The binder covers a stretch of β-strands on its target, a fungal single-stranded DNA-binding protein, together with an adjoining loop. The strands display a mixture of nonpolar, polar and charged side chains, and the loop carries a proline and basic residues. The binder is a helical miniprotein of 86 residues. All structures here are computed models of the two proteins together, and all binding outcomes are predictions from those models, not measurements.

Target sequence: MSSFLARRAVAAPRIAARAFSTTSPRSLARIQLIGNLADAPELSVTSSGREIVKYAIATNAGPKDNRKTSWFRVTSFEAEGPRRDFVLALPKGCMVYVDGDASMNTYEDTEGKLRSALNITQRNLELLKRPQSHEQDQQQAPQQE

Starting binder: NPGSNEGRARDRRSIYRAIRDQILNIISYGGYDEDQVRELLEIVVEHYTPAEAQEFLDMLQRDGPDNPEMRKAIAMFERLRREKAQ

This is the structural model for those sequences.
Amino acid sequence: MSSFLARRAVAAPRIAARAFSTTSPRSLARIQLIGNLADAPELSVTSSGREIVKYAIATNAGPKDNRKTSWFRVTSFEAEGPRRDFVLALPKGCMVYVDGDASMNTYEDTEGKLRSALNITQRNLELLKRPQSHEQDQQQAPQQE
Amino acid sequence: NPGSNEGRARDRRSIYRAIRDQILNIISYGGYDEDQVRELLEIVVEHYTPAEAQEFLDMLQRDGPDNPEMRKAIAMFERLRREKAQ
Repeated sequence: MSSFLARRAVAAPRIAARAFSTTSPRSLARIQLIGNLADAPELSVTSSGREIVKYAIATNAGPKDNRKTSWFRVTSFEAEGPRRDFVLALPKGCMVYVDGDASMNTYEDTEGKLRSALNITQRNLELLKRPQSHEQDQQQAPQQE
Repeated sequence: NPGSNEGRARDRRSIYRAIRDQILNIISYGGYDEDQVRELLEIVVEHYTPAEAQEFLDMLQRDGPDNPEMRKAIAMFERLRREKAQ
């Protein structure tokens, strides 16, 4: 790849690289998920007062008799509106497609030990299939709350 | 309408490419789960146009392994498409 660069034509190599770049490469950490909502999404508020929606997606991999589940926590910063309302209305078990930005955060646990966590910020969510048991639960006669 | 239809088409292709990748993962890593594959294929048939479904089939044939499970998945997809078209 170094032979691909046009640096050989640079007349002033000590000049900051920004002056010679015709494109601004951007880092990319994007993730796509297909899986099931582990619980209903929840609205919460950050320490700065910003409203967010949080949910987790369970993905399954491996043979039918030895399947492994991975859990991915997702945060949406979608402002109040129909798109956010749609997500908040999704029941546990919905199969969804999620596309988002991935980052790793380091934090200190309650014992003072440094941990890393994958964070996913939602860009898009699409409902692929509603859960069969949720439809049965919604069809239960008692709206008796 | 600057690209709303084209934006939707790009989003839809991203989604069915993810569905393809999930199917290929299920098939390629052993433990073929016919029910899981069927569920994903039904989503493509139900939510995509015949032209998009044909693109999806072409991708499966191009990128998928040459094994019995993949051939079963392709045959199942073609059957589901025929049933939908009726």

Each mutant is made from the best design so far and compared with it. Mutations are always in the binder.

## Mutant 1: Ile19Thr

Ile19, in the binder's first helix, rests against target Ile34. Ile19Thr versus the starting design: weaker predicted binding.

The mutant cannot be placed reliably on the target. Threonine is smaller and carries a hydroxyl, so it is probably a poor partner for a nonpolar side chain. Isoleucine stays.

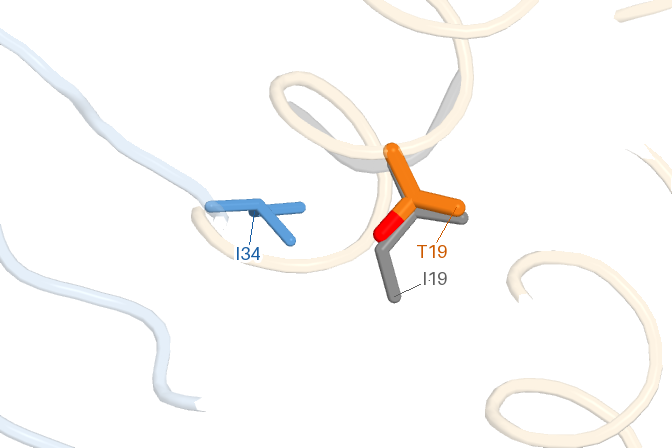
Ile19Thr beside target Ile34, with the old side chain in gray, the new one in orange and the target in blue. Here and below, any dashes link polar atoms that lie close in one sampled model; a bond that most other predictions lack is treated as absent in the text.

## Mutant 2: Asp33Tyr and Glu39Trp

Asp33, in the binder's loop, forms a salt bridge with target Arg67. Glu39, in the second helix, forms one with target Lys129 and also touches target Met95. The computed verdict on this double mutant is strongly detrimental.

No dependable binding geometry emerges. Replacing two charge pairs with bulky aromatic rings is a plausible cause, although the effects of the two mutations cannot be separated. Neither is kept.

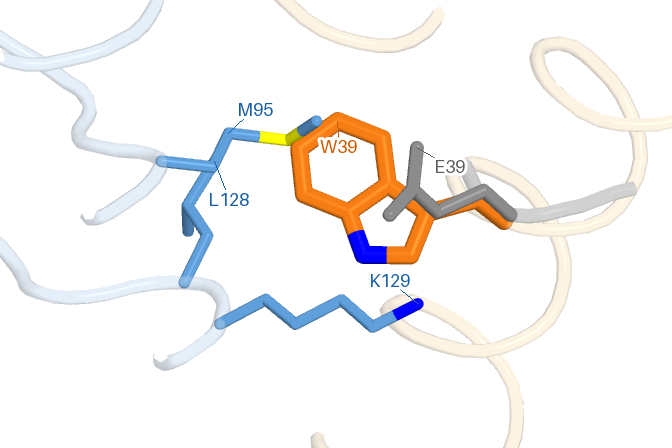
Glu39Trp near target Met95, Leu128 and Lys129, with the mutant laid onto the earlier design's pose.

## Mutant 3: Asp11Met and Ile43Val

Asp11, in the first helix, has no consistent partner on the target, while Ile43, in the second, lies against target Leu128. For binding to the target, the pair of mutations is predicted to be beneficial.

Met11 now reaches target Asn124 and Glu126, and Val43 still meets Leu128, although binder Glu39 loses its hold on target Lys129. Methionine may help by adding packing and removing a negative charge near a glutamate, but the gain could come from either mutation. Both are carried forward.

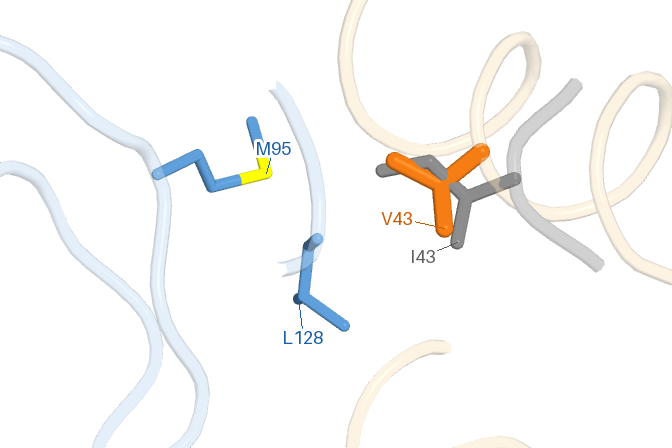
Ile43Val with target Met95 and Leu128.

## Mutant 4: Ile19Leu

Ile19, the first-helix partner of target Ile34, is exchanged for its isomer. Introducing Ile19Leu into the binder raises its predicted affinity for the target.

Leu19 keeps the contact, and binder Ala18 also settles against target Ile34. Leucine is just as nonpolar but branches farther from the backbone, which may suit both the helix and the local fit. This becomes the best design so far.

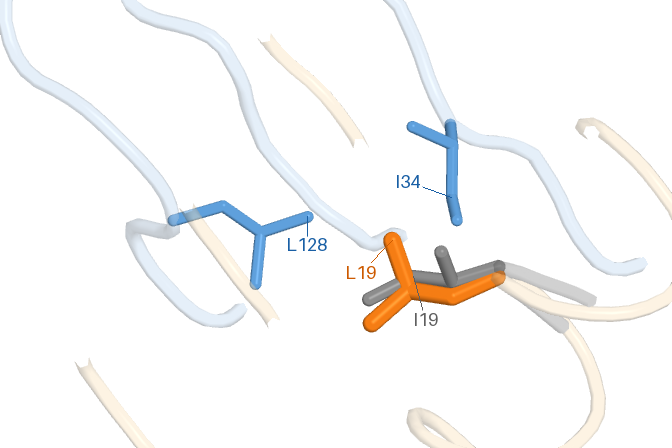
Ile19Leu with target Ile34 and Leu128.

## Mutant 5: Leu19Gly

This mutation removes the leucine side chain that covers target Ile34. Against the best design so far, Leu19Gly is computed to bind far more weakly.

The model offers no trustworthy placement of the binder. Glycine probably leaves a gap and loosens the helix. Together with the threonine result, this suggests that position 19 needs a substantial nonpolar side chain, and Leu19 stays.

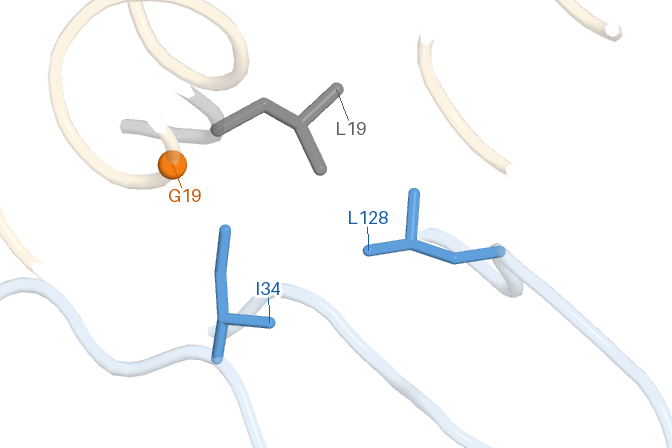
Leu19Gly with target Ile34 and Leu128.

## Mutant 6: Ile15Val

Ile15, in the first helix, lies across target Tyr97 and Glu126. The predicted verdict on shortening it to valine: inconsequential.

Val15 touches both residues, while binder Gln22 stops packing against target Ile34. A slightly smaller side chain with the same branching apparently does much the same job. The design keeps Ile15.

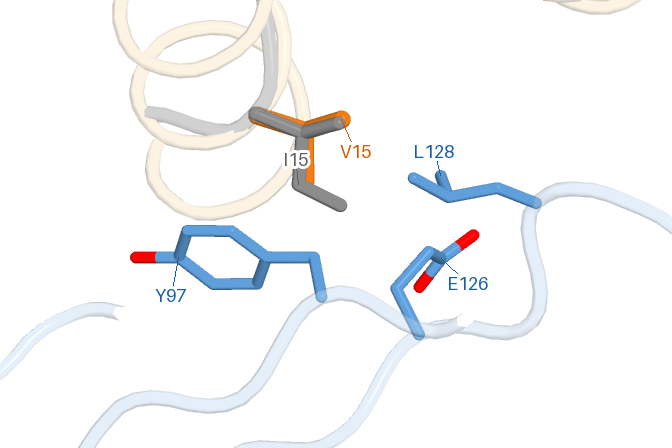
Ile15Val with target Tyr97, Glu126 and Leu128, with the old binder laid onto the new pose.

## Mutant 7: His47Arg

His47, in the second helix, makes a hydrogen bond to the backbone of target Leu128. For modeled binding to the target, His47Arg is beneficial.

Arg47 engages three consecutive target residues, with a salt bridge to Glu126, a hydrogen bond to the backbone of Leu127 and packing against Leu128. Elsewhere, the backbones of binder Gly31 and target Lys64 become hydrogen-bonded. Arginine's long stem and charged tip probably suit this mixed surface. The mutation is carried forward.

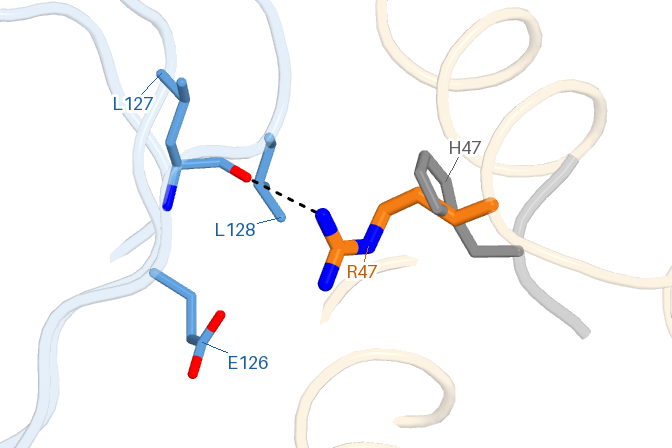
His47Arg with target Glu126, Leu127 and Leu128.

## Mutant 8: Ile15Arg and Gly31Arg

Ile15 sits on target Tyr97 and Glu126, and Gly31, in the binder's loop, makes the backbone hydrogen bond with target Lys64. Introducing arginine at both positions sharply lowers the predicted affinity.

The binder no longer has a well-defined position on the target. Arg15 may force a charge into a closely packed site, and Arg31 may disfavor a loop shape that glycine allows. Either or both could be responsible, and both are dropped.

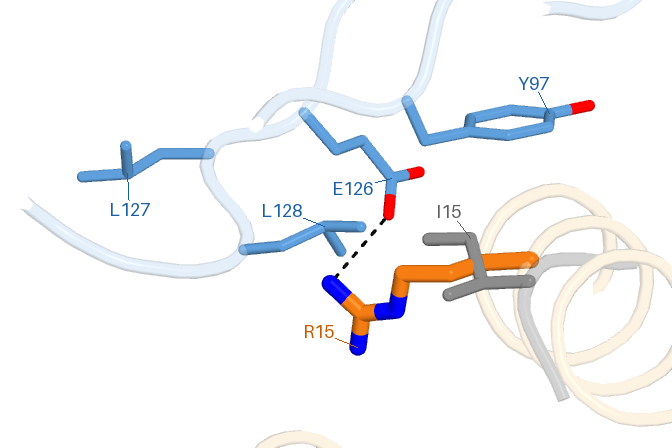
Ile15Arg with target Tyr97, Glu126, Leu127 and Leu128.

## Mutant 9: Glu34Lys

The binder's Glu34, in the second helix, makes no lasting contact with the target. Glu34Lys versus the best design so far: equivalent in predicted binding.

Lys34 also finds no partner, which probably explains why the charge reversal is tolerated. Binder Ile15 picks up target Leu128 and binder Glu39 picks up target Met95, without evident benefit. Glu34 is retained.

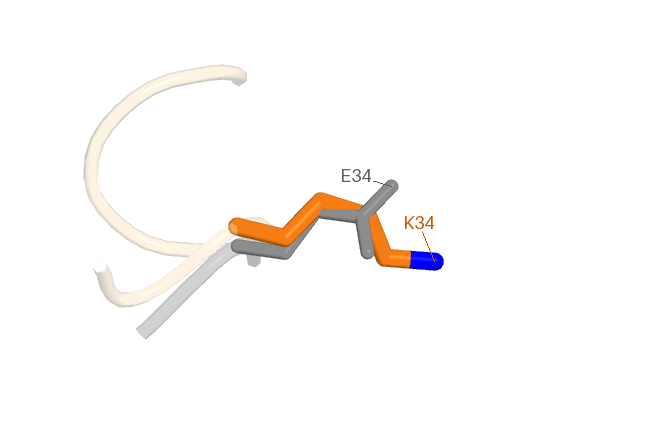
Glu34Lys, with no target residue close enough to be drawn.

## Mutant 10: Ile15Met

Here the branched Ile15, which contacts target Tyr97 and Glu126, gives way to a longer, unbranched side chain. The computed verdict is detrimental.

Met15 keeps both partners and adds target Leu128, and binder Glu39 meets target Met95. However, binder Ala18 leaves target Ile34, and the bond from binder Gly31 to target Lys64 disappears. Methionine may shift the way the binder sits, so that a local gain costs contacts elsewhere. Ile15 stays.

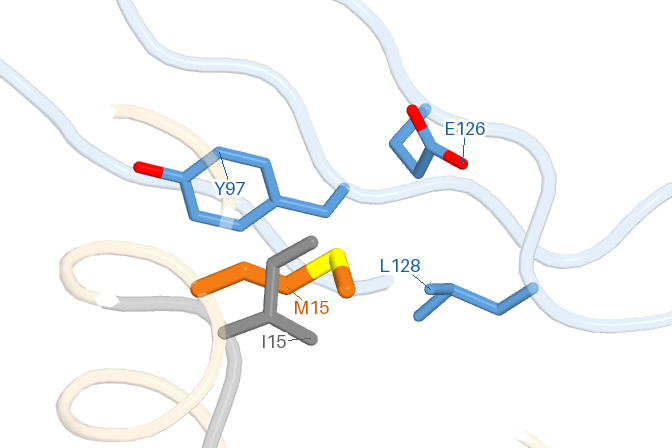
Ile15Met with target Tyr97, Glu126 and Leu128.

## Mutant 11: Val43Tyr

Val43, in the second helix, presses against target Leu128. For binding to the target, Val43Tyr is predicted to be very harmful.

Tyr43 still touches Leu128, and binder Glu39 gains target Met95. But binder Arg47 loses both its hydrogen bond to target Leu127 and its packing with Leu128, and binder Gly31 lets go of target Lys64. The ring is probably too large for a space that accommodates valine or isoleucine. Val43 stays.

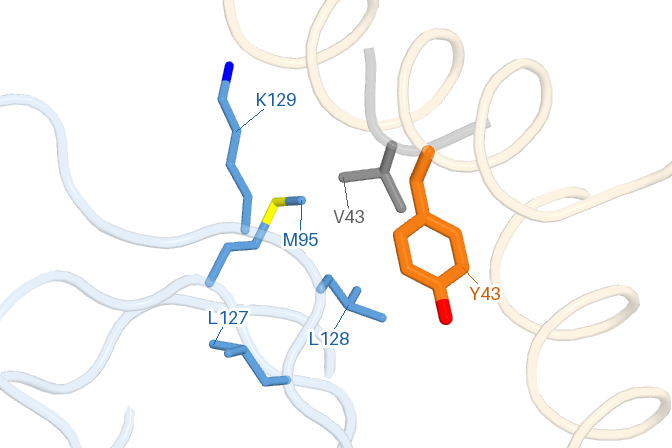
Val43Tyr with target Met95, Leu127, Leu128 and Lys129.

## Mutant 12: Arg8Lys and Arg47Leu

Arg8, in the first helix, has no regular contact with the target, whereas Arg47 engages target Glu126, Leu127 and Leu128. Introducing both mutations leaves the expected affinity about the same.

Lys8 remains unengaged. Leu47 keeps only the packing with Leu128, and the bond between binder Gly31 and target Lys64 is lost. The contacts do not explain why these losses cost so little, although nonpolar packing may be much of what position 47 provides. Both arginines are retained.

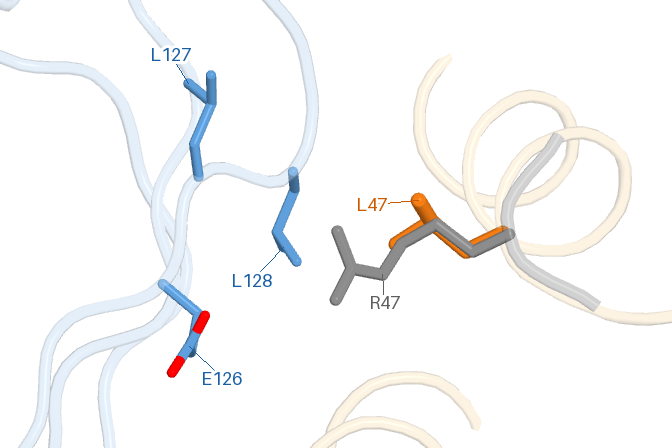
Arg47Leu with target Glu126, Leu127 and Leu128.

## Mutant 13: Gly30Pro

Gly30, in the binder's loop, only grazes target Pro63. Gly30Pro versus the best design so far: stronger predicted binding.

Pro30 also just brushes Pro63, so the new contacts lie elsewhere. Binder Tyr29, Asp33 and Ile15 now lean on target Pro63, Lys64 and Leu128, respectively. Proline restricts the backbone and may hold the loop in a shape that presents its neighbors to the target. The mutation is carried forward.

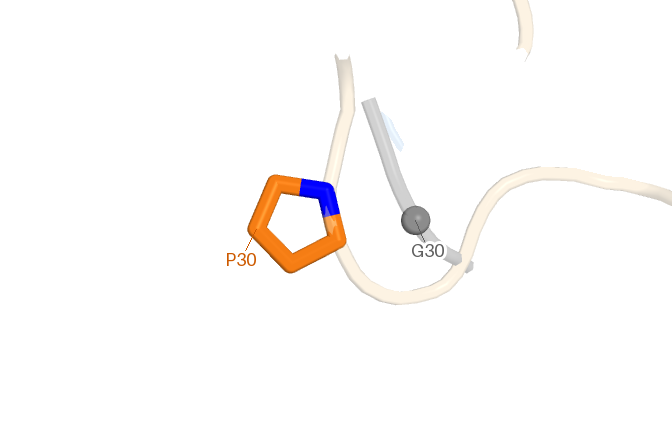
Gly30Pro, with no target residue near enough to be drawn.

## Mutant 14: Gly3Ser

Gly3 lies at the start of the first helix and has no stable contact with the target. The modeled verdict on Gly3Ser is inconsequential.

Ser3 has no such contact either, so the position presumably contributes little to the interface. Gly3 stays.

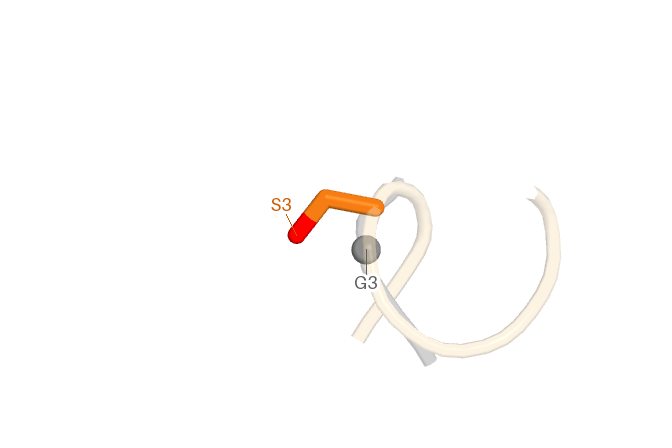
Gly3Ser, with no target residue within drawing range.

## Mutant 15: Gln36Leu

Gln36, in the second helix, hydrogen-bonds to the backbone of target Asn60 and lies against target Arg67. For binding to the target, Gln36Leu is predicted to make little difference.

Leu36 packs against Asn60 in place of the hydrogen bond. Binder Asp33 stops packing with target Arg67, and binder Glu39 loses a salt bridge to target Lys129, a contact that comes and goes between models. The new packing may offset these losses. Gln36 is retained.

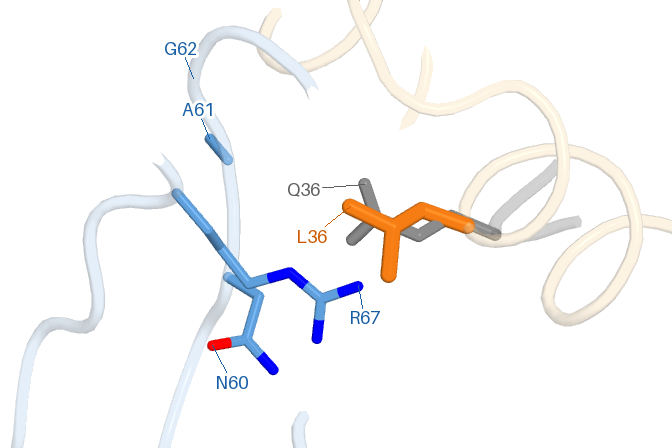
Gln36Leu with target Asn60, Ala61, Gly62 and Arg67.

## Mutant 16: Ile27Met

Ile27, late in the first helix, has no persistent partner on the target. Introducing Ile27Met into the binder keeps its computed affinity roughly level.

Met27 gains no partner, and one nonpolar residue seems to serve about as well as the other here. Ile27 stays.

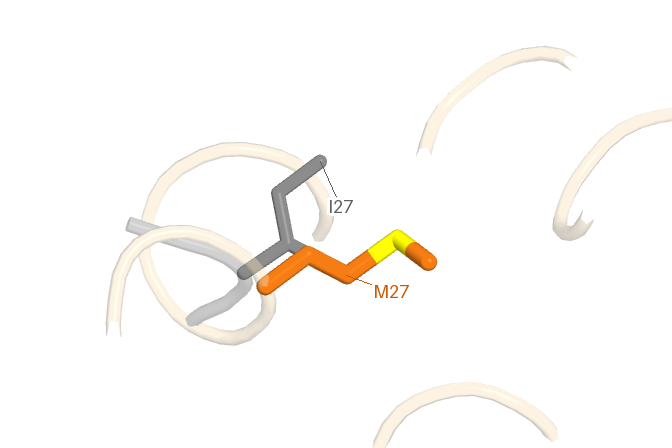
Ile27Met, with no target residue close enough to appear.

## Mutant 17: Glu39Asp

In the best design so far, Glu39 touches target Met95 and Lys129 and forms a salt bridge with the lysine. Against that design, Glu39Asp is predicted to be equivalent.

The shorter Asp39 gives up the packing but keeps the salt bridge and adds a backbone hydrogen bond with Lys129. Charge may matter more than reach at this position. Glu39 is retained.

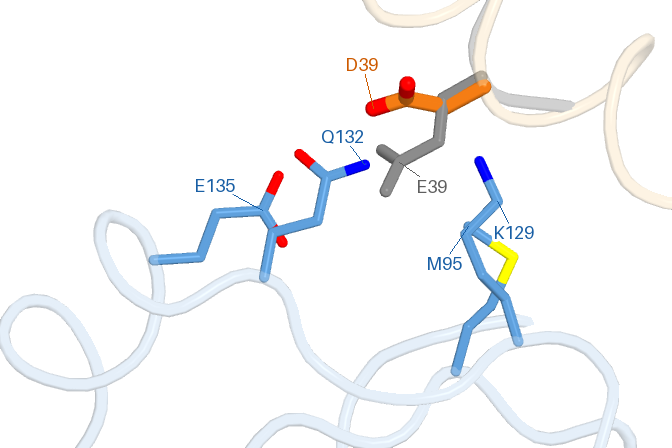
Glu39Asp with target Met95, Lys129, Gln132 and Glu135.

## What this target wants from a binder

The best design overall is mutant 13, which carries Asp11Met, Ile19Leu, Gly30Pro, Ile43Val and His47Arg. It is predicted to bind far better than the starting design, and its interface is modeled with confidence.

Final binder: NPGSNEGRARMRRSIYRALRDQILNIISYPGYDEDQVRELLEVVVERYTPAEAQEFLDMLQRDGPDNPEMRKAIAMFERLRREKAQ

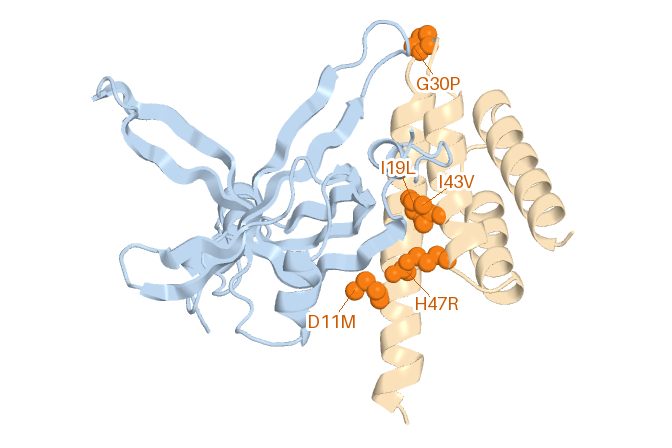
The whole final complex, with the target in pale blue, the binder in pale orange and the side chains that differ from the start as orange spheres.

The predictions favor a closely fitted nonpolar face over the target's strands. Binder Met11, Ile15, Ala18 and Leu19 cover the region around target Ile34, Tyr97 and Glu126, while binder Leu40 and Val43 cover target Met95 and Leu128. Of the residues tried, leucine does best at position 19, and isoleucine or valine at 15. Position 43 suits a compact aliphatic residue, although Val43 and Met11 are supported only as a pair.

Polar contacts surround this face. Binder Asp33 pairs with target Arg67, binder Glu39 and Glu42 pair with target Lys129, and binder Gln22 and Gln36 bond to the target's backbone. Aspartate also serves at 39, and leucine at 36. At 47, arginine is favored over histidine and pairs with target Glu126, though leucine does about as well when accompanied by Arg8Lys. In the binder's loop, the predictions favor proline at 30, with Tyr29 and Gly31 meeting the target's loop on either side.

The predictions argue against threonine or glycine at 19, methionine at 15 and a ring as large as tyrosine at 43. They also disfavor placing arginines at 15 and 31 together, or replacing both acids at 33 and 39 with aromatic residues.